The nanobody in this study covered a patch of the biotin carboxyl carrier protein of bacterial acetyl-CoA carboxylase where a proline-rich loop lies beside short strands. The surface there mixes aromatic rings and prolines with several acidic side chains and a lysine. All structures were computed, and every rise or fall in binding was a prediction that no measurement confirmed.

Target sequence: MSTMNAQLPGVFYRRPTPDHAPFVEVGGKVEPGQTIALIEVMKTYNEVKADRSGTVSRILLDDGDEVEAGQGIVEVDEV

Starting nanobody: QVQLVESGGGLVQPGRSLRLSCAASGYTVSQITMAWYRQAPGKQRELVASILPSGTTYYADSVKGRFTISRDNGKNTVYLQMNSLKPEDTAVYYCNVPWDDYWGQGTQVTVSS

A model of the two together, with the target as the first chain:
């Protein structure tokens, strides 16, 4: 199990729009380069990309939560 | 000041195509997520398509394979190409900057014989 961290501070979103399914969900698989979240800084949306493969075990933040650089956002069970 | 202006709607026959445009000001379209929603009479507004800053796109199941969202960063404009239109696509179409709750005025699309 490992944790992927935010690289930027800002406002966290786990989905592209309020009406879309999340980028990833618990039990879903992720691959390097896959978008897992957005972090808004001012009027810029920054995509957070997975850097490893695995199965998502936890999503640590929700839409609209503030996040700090280095803060964990997604836990992954690597295989 | 943020402003979103939709255009390109109209009356078309089933099976035809239309291209909608959303001109944006106050944002740089390549730096934000943009979305198209639609609302038919008596129905809730529904997500149609979205495009991320990277260019990654998402579509509602009802429009996959028929609609394409794109953008022209030089014109600061987002597009919705609608092919193989069906009567059930009849709606007012809106562009939107998700999470920031900015909406255009909408453009009517009517698909009818």
């Amino acid at each position: 199990m490992s944790t992927m961290n935010a690289q930027l501070p800002g406002v966290f979103y786990r989905r592209p729009t309020p009406d879309h399914a999340p980028f990833v969900e618990v039990g879903g698989k992720v691959e390097p380069g896959q978008t897992i979240a957005l972090i808004e800084v001012m009027k810029t949306y920054n995509e957070v990309k997975a850097d490893r493969s695995g199965t998502v075990s936890r999503i640590l933040l929700d839409d609209g939560d503030e996040v700090e650089a280095g803060q964990g956002i997604v836990e992954v069970d690597e295989v | 000041q943020v402003q979103l202006v939709e255009s390109g709607g109209g009356l078309v026959q089933p099976g035809r195509s239309l291209r909608l445009s959303c001109a944006a000001s106050g944002y740089t379209v390549s730096q934000i997520t943009m979305a198209w929603y639609r609302q038919a009479p008596g129905k809730q507004r529904e997500l149609v398509a979205s495009i991320l800053p990277s260019g990654t796109t998402y579509y509602a199941d009802s429009v996959k394979g028929r609609f394409t969202i794109s953008r022209d960063n030089g014109k600061n404009t987002v597009y919705l190409q609608m092919n193989s239109l069906k009567p059930e696509d009849t709606a007012v179409y809106y562009c939107n900057v998700p999470w920031d709750d900015y909406w255009g005025q909408g453009t009517q699309v009517t698909v009818s014989s």

Residues are numbered sequentially along each chain, without an antibody numbering scheme. In the starting model, the binder's CDR1 lay against target Lys43 and Tyr45, while CDR2 reached Pro16, His20, Phe23, Tyr45 and Glu47. From CDR3, Trp99 lay between the target's loop and Tyr45. The binder's framework also took part, with Tyr37 hydrogen-bonded to target Asp19 and Leu47 resting against Asp19 and His20. Each mutant was built on the best design so far, the incumbent, and compared with it.

Q31H, in CDR1, left computed binding about the same. Binder Gln31 had formed a backbone-to-backbone hydrogen bond with target Tyr45, and histidine kept it while adding contact with Thr44. A bond between main chains can survive a change of side chain, which probably explained the tolerance. The starting design remained the incumbent.

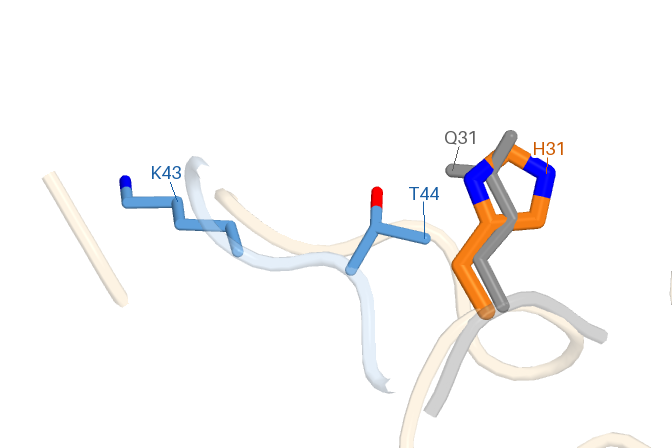
Q31H is shown near Lys43 and Thr44, with the old side chain in gray, the new one in orange and target residues in blue. In every panel, a dashed line is a polar contact in that particular model; the description keeps to bonds found in a majority of the models.

With T33V, also in CDR1, the modelled interface improved. Binder Thr33 had rested against target Tyr45, whereas valine only grazed Pro16, Thr17, Leu38 and Tyr45. The backbone hydrogen bond from binder Gly26 to target Lys43 disappeared too, so the contacts alone did not explain the gain. Valine has nearly the shape of threonine, with a methyl in place of the hydroxyl, and may have suited these largely nonpolar neighbors better. This mutant became the incumbent.

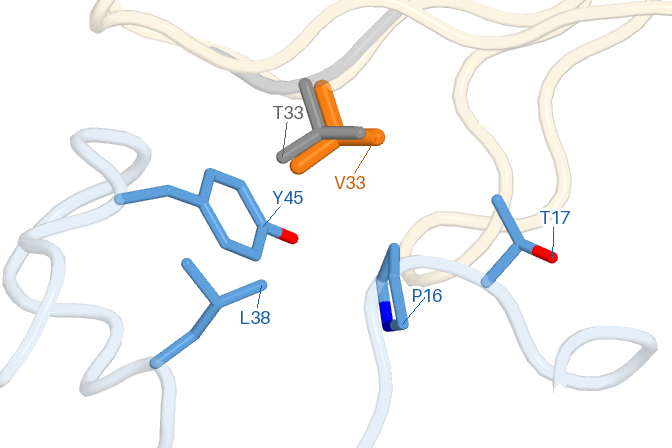
T33V is shown with target Pro16, Thr17, Leu38 and Tyr45.

The next mutant combined I32L in CDR1 with P53E and Y58M in CDR2, and computed binding went down. Leu32 still lay against target Tyr45, and Met58 retained the tyrosine's contacts with Pro16 and His20. Glu53, however, gave up the proline's contact with Tyr45 and placed a negative charge near target Glu47. Binder Leu47 also lost touch with Asp19. Charge repulsion was a plausible contributor, but the three replacements could not be judged separately, and none was kept.

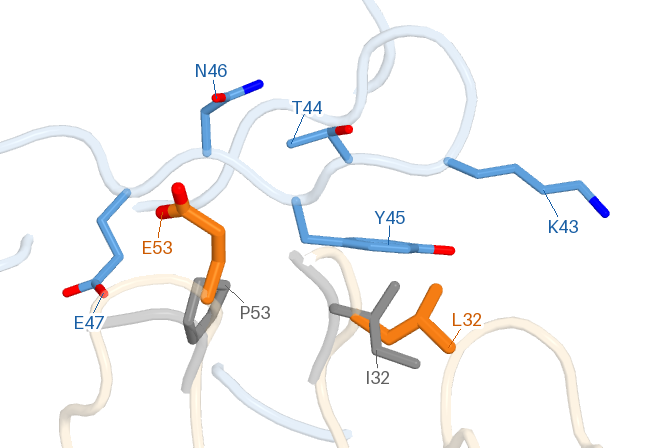
P53E and I32L are shown beside the target stretch from Lys43 to Glu47.

Computed binding went up with D100E in CDR3. Binder Asp100 had hydrogen-bonded to target Tyr45 while sitting close to the like-charged Glu40. Glutamate kept both features and added a salt bridge to target Lys43, and elsewhere binder Tyr58 gained contact with Phe23. The extra methylene probably let the carboxylate reach the lysine, giving it a positive partner to offset its acidic neighbor. Glu100 joined Val33 in the incumbent.

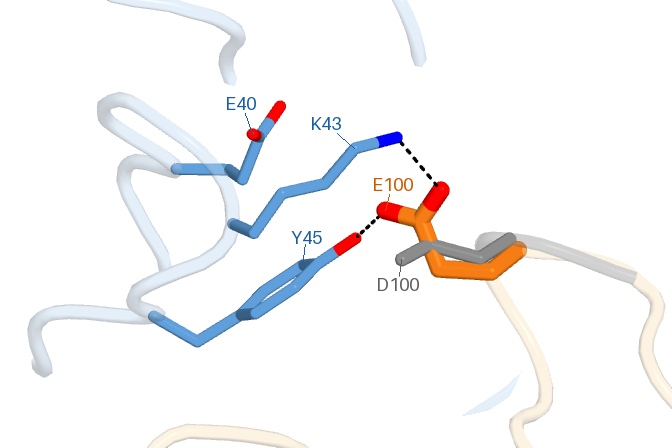
D100E is shown with target Glu40, Lys43 and Tyr45.

Q31H was then tried on this new background, and the modelled interface was essentially unchanged. Here binder Gln31 already touched target Thr44 as well as making its backbone bond to Tyr45. Histidine reproduced both interactions and offered nothing further, so glutamine stayed.

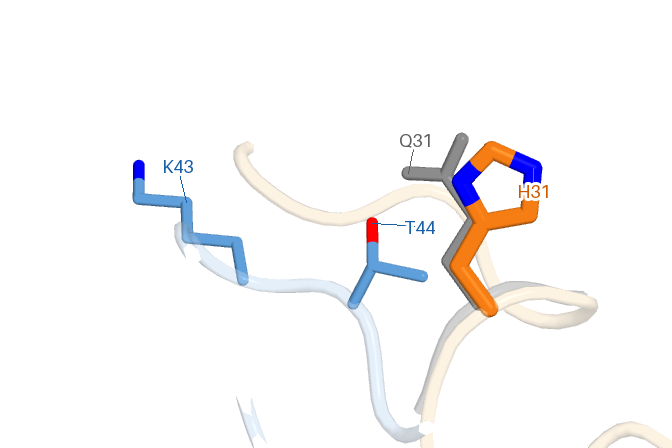
Q31H is shown again with target Lys43 and Thr44.

The modelled interface deteriorated under W99H. In CDR3, Trp99 had spread across target Tyr13, Arg15, Pro16, Thr17, Pro18, Tyr45 and Asp63, and hydrogen-bonded to the backbone of Arg15 and Pro16. Histidine preserved the hydrogen bonds and much of the packing, but no longer lay against Arg15 or Asp63. Binder Gly26 regained its bond to Lys43 and Glu100 settled against Tyr45, without making up the difference. The smaller ring apparently supplied the polar chemistry of the indole but too little of its surface, and tryptophan was retained.

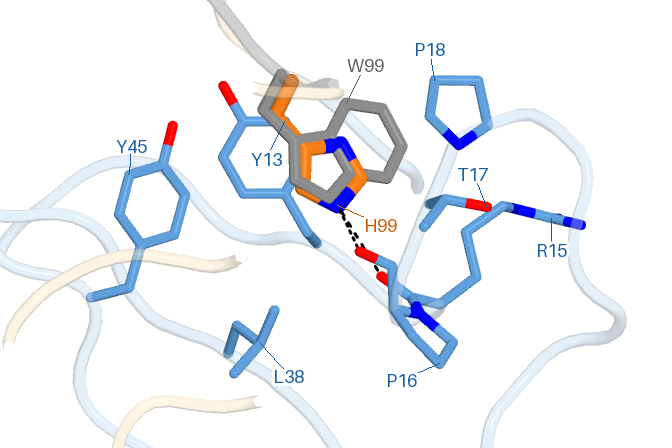
W99H is shown among target Tyr13, Arg15, Pro16, Thr17, Pro18, Leu38 and Tyr45.

L52R, in CDR2, made no real difference to computed binding. Like the leucine, arginine lay against target Pro16, Phe23 and Glu47, and it added a hydrogen bond to Thr35 and a salt bridge to Glu47. Meanwhile binder Tyr58 lost Pro16 and Phe23, and binder Leu47 lost His20. The new polar bonds may have been cancelled by the lost packing and by the cost of taking charged groups out of water. Leucine stayed in the incumbent.

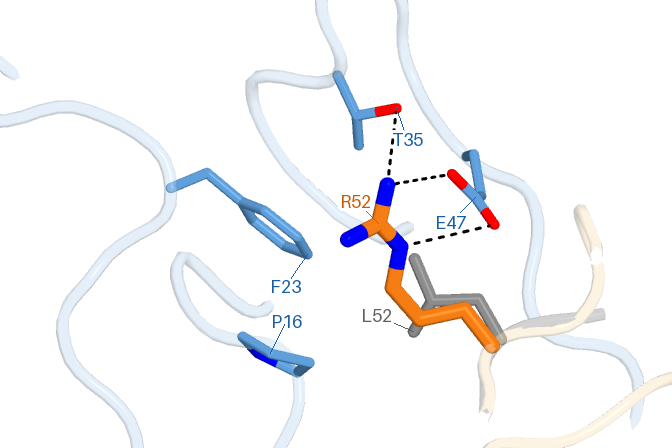
L52R is shown with target Pro16, Phe23, Thr35 and Glu47.

At the same position, L52Y sent computed binding sharply down. Tyrosine touched the same target residues as leucine, Pro16, Phe23 and Glu47, and binder Tyr58 again lost Pro16 and Phe23. Arginine had caused that loss too without a net penalty, so it could not be the whole explanation. A broad, rigid ring may have fitted poorly where a flexible chain could adapt, and it brought no compensating salt bridge. The mutant was discarded.

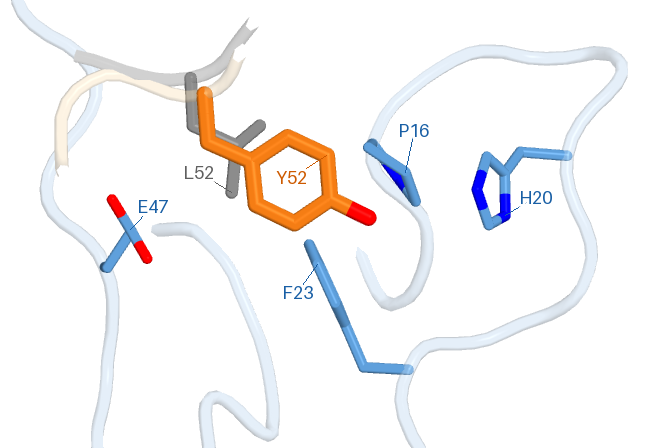
L52Y is shown with target Pro16, His20, Phe23 and Glu47.

Computed binding held level with Y58L. This CDR2 tyrosine had contacted target Pro16, His20 and Phe23, and leucine kept Pro16 and His20 while letting go of Phe23. Neither the aromatic ring nor its contact with Phe23 seemed essential, but with no gain the incumbent stood.

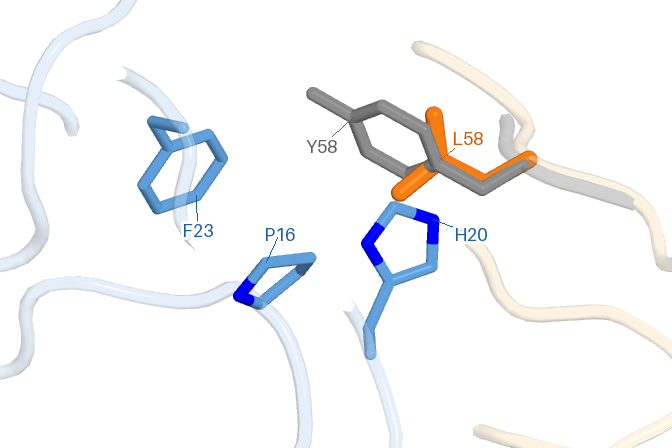
Y58L is shown with target Pro16, His20 and Phe23.

P98L, in CDR3, made the modelled interface deteriorate severely. Binder Pro98 had sat against target Thr17, directly beside Trp99. The mutant could not be placed on the target with any confidence, so there were no reliable new contacts to interpret. One possibility was that leucine was too bulky for the space against the loop. It was not carried forward.

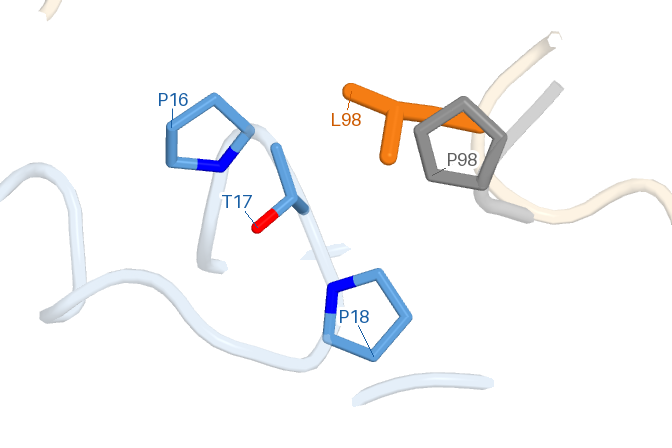
P98L is shown beside target Pro16, Thr17 and Pro18.

When P98S was tried, computed binding stayed about where it was. Serine lay against target Thr17 just as proline had. Read together with the leucine mutant, this suggested that small size mattered more at this position than the backbone restraint of a proline ring. The incumbent kept Pro98.

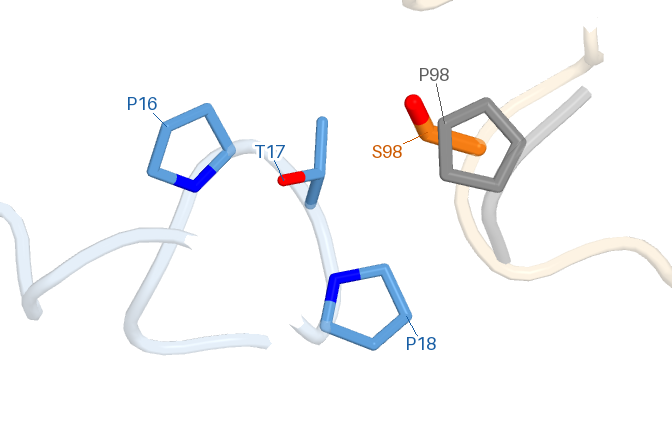
P98S is shown beside target Pro16, Thr17 and Pro18.

E100Y lowered computed binding. Tyrosine removed the like-charge pairing with target Glu40, hydrogen-bonded to that residue instead, and lay against both Glu40 and Tyr45. Binder Val33 and Pro98 also gained interactions with Tyr45. Against this, the glutamate's salt bridge to Lys43 and hydrogen bond to Tyr45 vanished, binder Leu52 lost Pro16, and Trp99 lost its bond to the Arg15 backbone. Both aspartate and tyrosine lacked the salt bridge and fared worse than glutamate, suggesting that reaching Lys43 was worth the nearness to Glu40. Glu100 stayed.

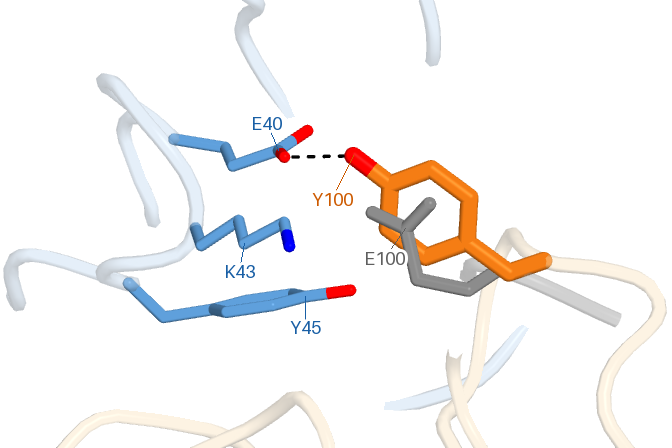
E100Y is shown with target Glu40, Lys43 and Tyr45.

I32M, P53F and Y58W were introduced together, and the modelled interface deteriorated greatly. Binder Ile32 and Pro53 had both been seated against target Tyr45, but Met32 only brushed Lys43 and Tyr45, and Phe53 only brushed Tyr45 and Glu47. Trp58 maintained the contacts with Pro16, His20 and Phe23, and Glu100 gained contact with Tyr45. Looser packing by residues 32 and 53 was a reasonable suspect, though no single replacement could be blamed. All three were dropped.

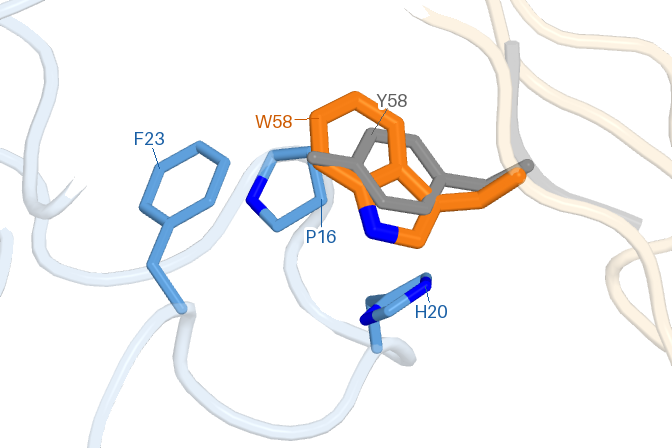
Y58W is shown with target Pro16, His20 and Phe23.

Computed binding went steeply down with W99V, and the model offered no trustworthy placement of the binder. Valine has neither the indole's broad face, which had spanned the target's loop and Tyr45, nor a side-chain donor for the loop's backbone. Histidine had kept a ring and a donor and suffered less, so the series suggested that both surface area and hydrogen bonding counted. Trp99 remained.

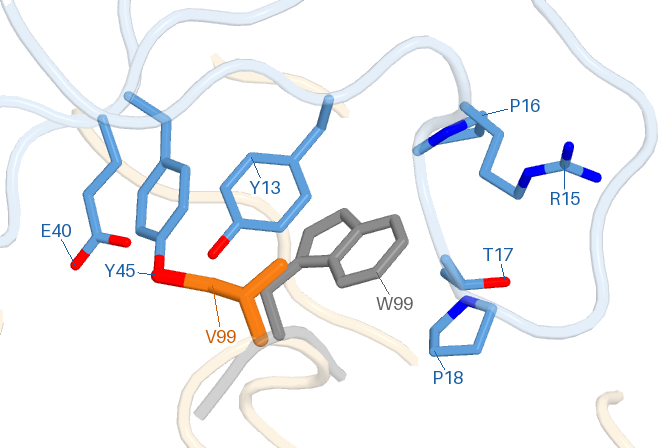
W99V is shown with target Tyr13, Arg15, Pro16, Thr17, Pro18, Glu40 and Tyr45.

P53L on its own caused a large drop in computed binding. Leucine still contacted target Tyr45, as proline had, so the contacts did not account for the result. Proline's compact ring may have fitted this spot closely or held CDR2 in a useful shape. Either idea was consistent with the poor showing of the combined mutants carrying Glu53 or Phe53. Proline was kept.

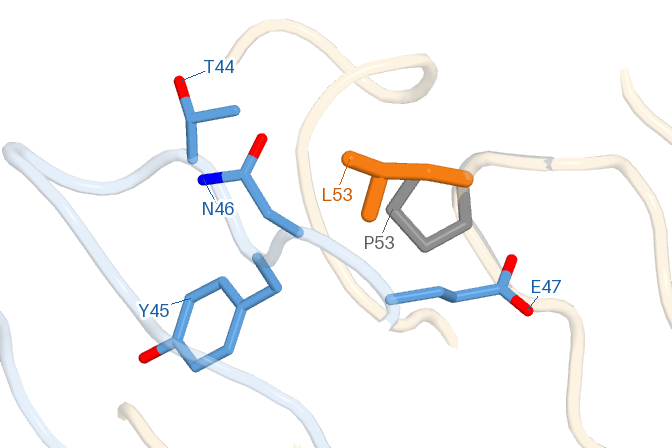
P53L is shown with target Thr44, Tyr45, Asn46 and Glu47.

For the mutant combining Q31H with the CDR2 replacements S50Y and Y58T, the modelled interface improved. His31 made the same contacts as glutamine. Binder Ser50 had scarcely reached target Pro16 and Thr17, whereas Tyr50 lay against both and against His20. Thr58 withdrew from Pro16 and Phe23 and only skimmed His20, so an aromatic ring had in effect moved from position 58 to position 50. Elsewhere, binder Pro53 gained target Glu47, while binder Leu47 lost Asp19 and Leu52 lost Pro16. This comparison could not apportion the credit, and all three replacements entered the incumbent.

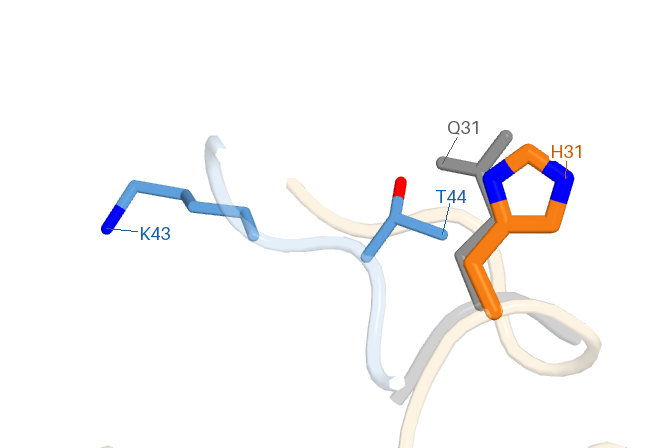
Q31H is shown with target Lys43 and Thr44.

Reverting one of them with Y50S brought computed binding down. Serine made only a glancing contact with target Thr17, leaving the tyrosine's place against Pro16 and His20 vacant. Binder Leu52 regained Pro16 and Thr58 settled against His20, while Pro53 lost Glu47. This mutant isolated Tyr50 as a real contributor to the prediction alongside His31 and Thr58, probably because its ring covered the loop. It did not show whether those other two replacements helped. Tyr50 was retained.

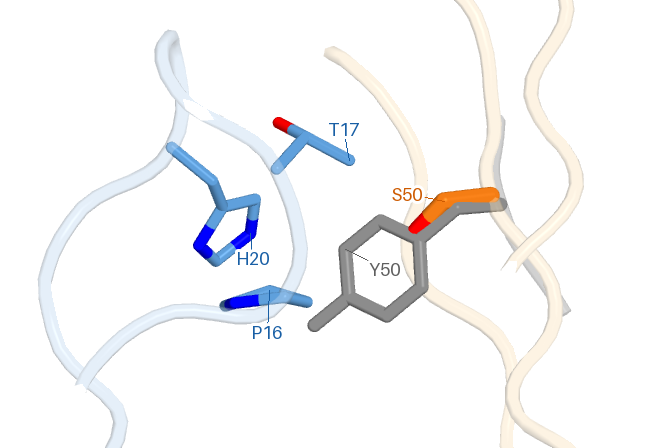
Y50S is shown with target Pro16, Thr17 and His20.

The best design overall therefore carried Q31H, T33V, S50Y, Y58T and D100E. Its computed binding was far better than that of the starting nanobody, although the modelled interface was only moderately certain.

Final nanobody: QVQLVESGGGLVQPGRSLRLSCAASGYTVSHIVMAWYRQAPGKQRELVAYILPSGTTTYADSVKGRFTISRDNGKNTVYLQMNSLKPEDTAVYYCNVPWEDYWGQGTQVTVSS

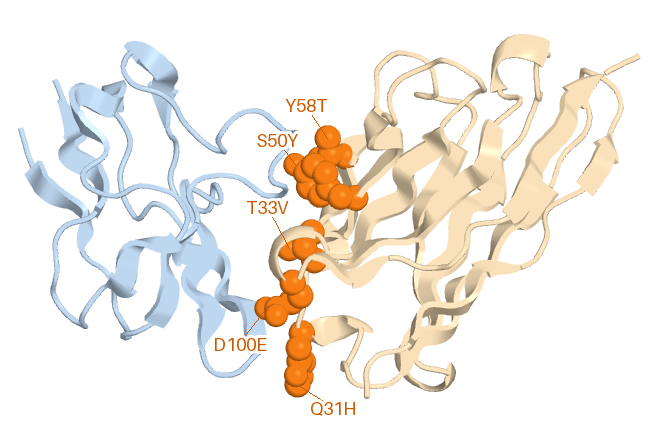
The whole final complex is shown with the target in pale blue, the binder in pale orange and the side chains that differ from the start as orange spheres.

Taken together, the predictions favored a binder that covered the target's Pro16 loop with aromatic rings while fitting closely around Tyr45. Binder position 99 called for tryptophan, with its broad face and backbone-directed hydrogen bonding, and position 50 for tyrosine against Pro16, Thr17 and His20. Glutamate was preferred at 100, where it reached target Lys43, and valine was preferred to threonine at 33. Position 53 favored proline, 98 a small residue, and 52 a nonaromatic chain such as leucine or arginine, while 31 and 58 allowed some variation. Binder Tyr27 against Lys43, Ile32 against Tyr45, Tyr37 bonded to Asp19 and Ser54 bonded to Glu47 completed the main contacts, though none was tested alone. The changes to avoid, by these predictions, were shrinking residue 99, putting leucine at 53 or 98, placing tyrosine at 52, and giving up the salt bridge to Lys43.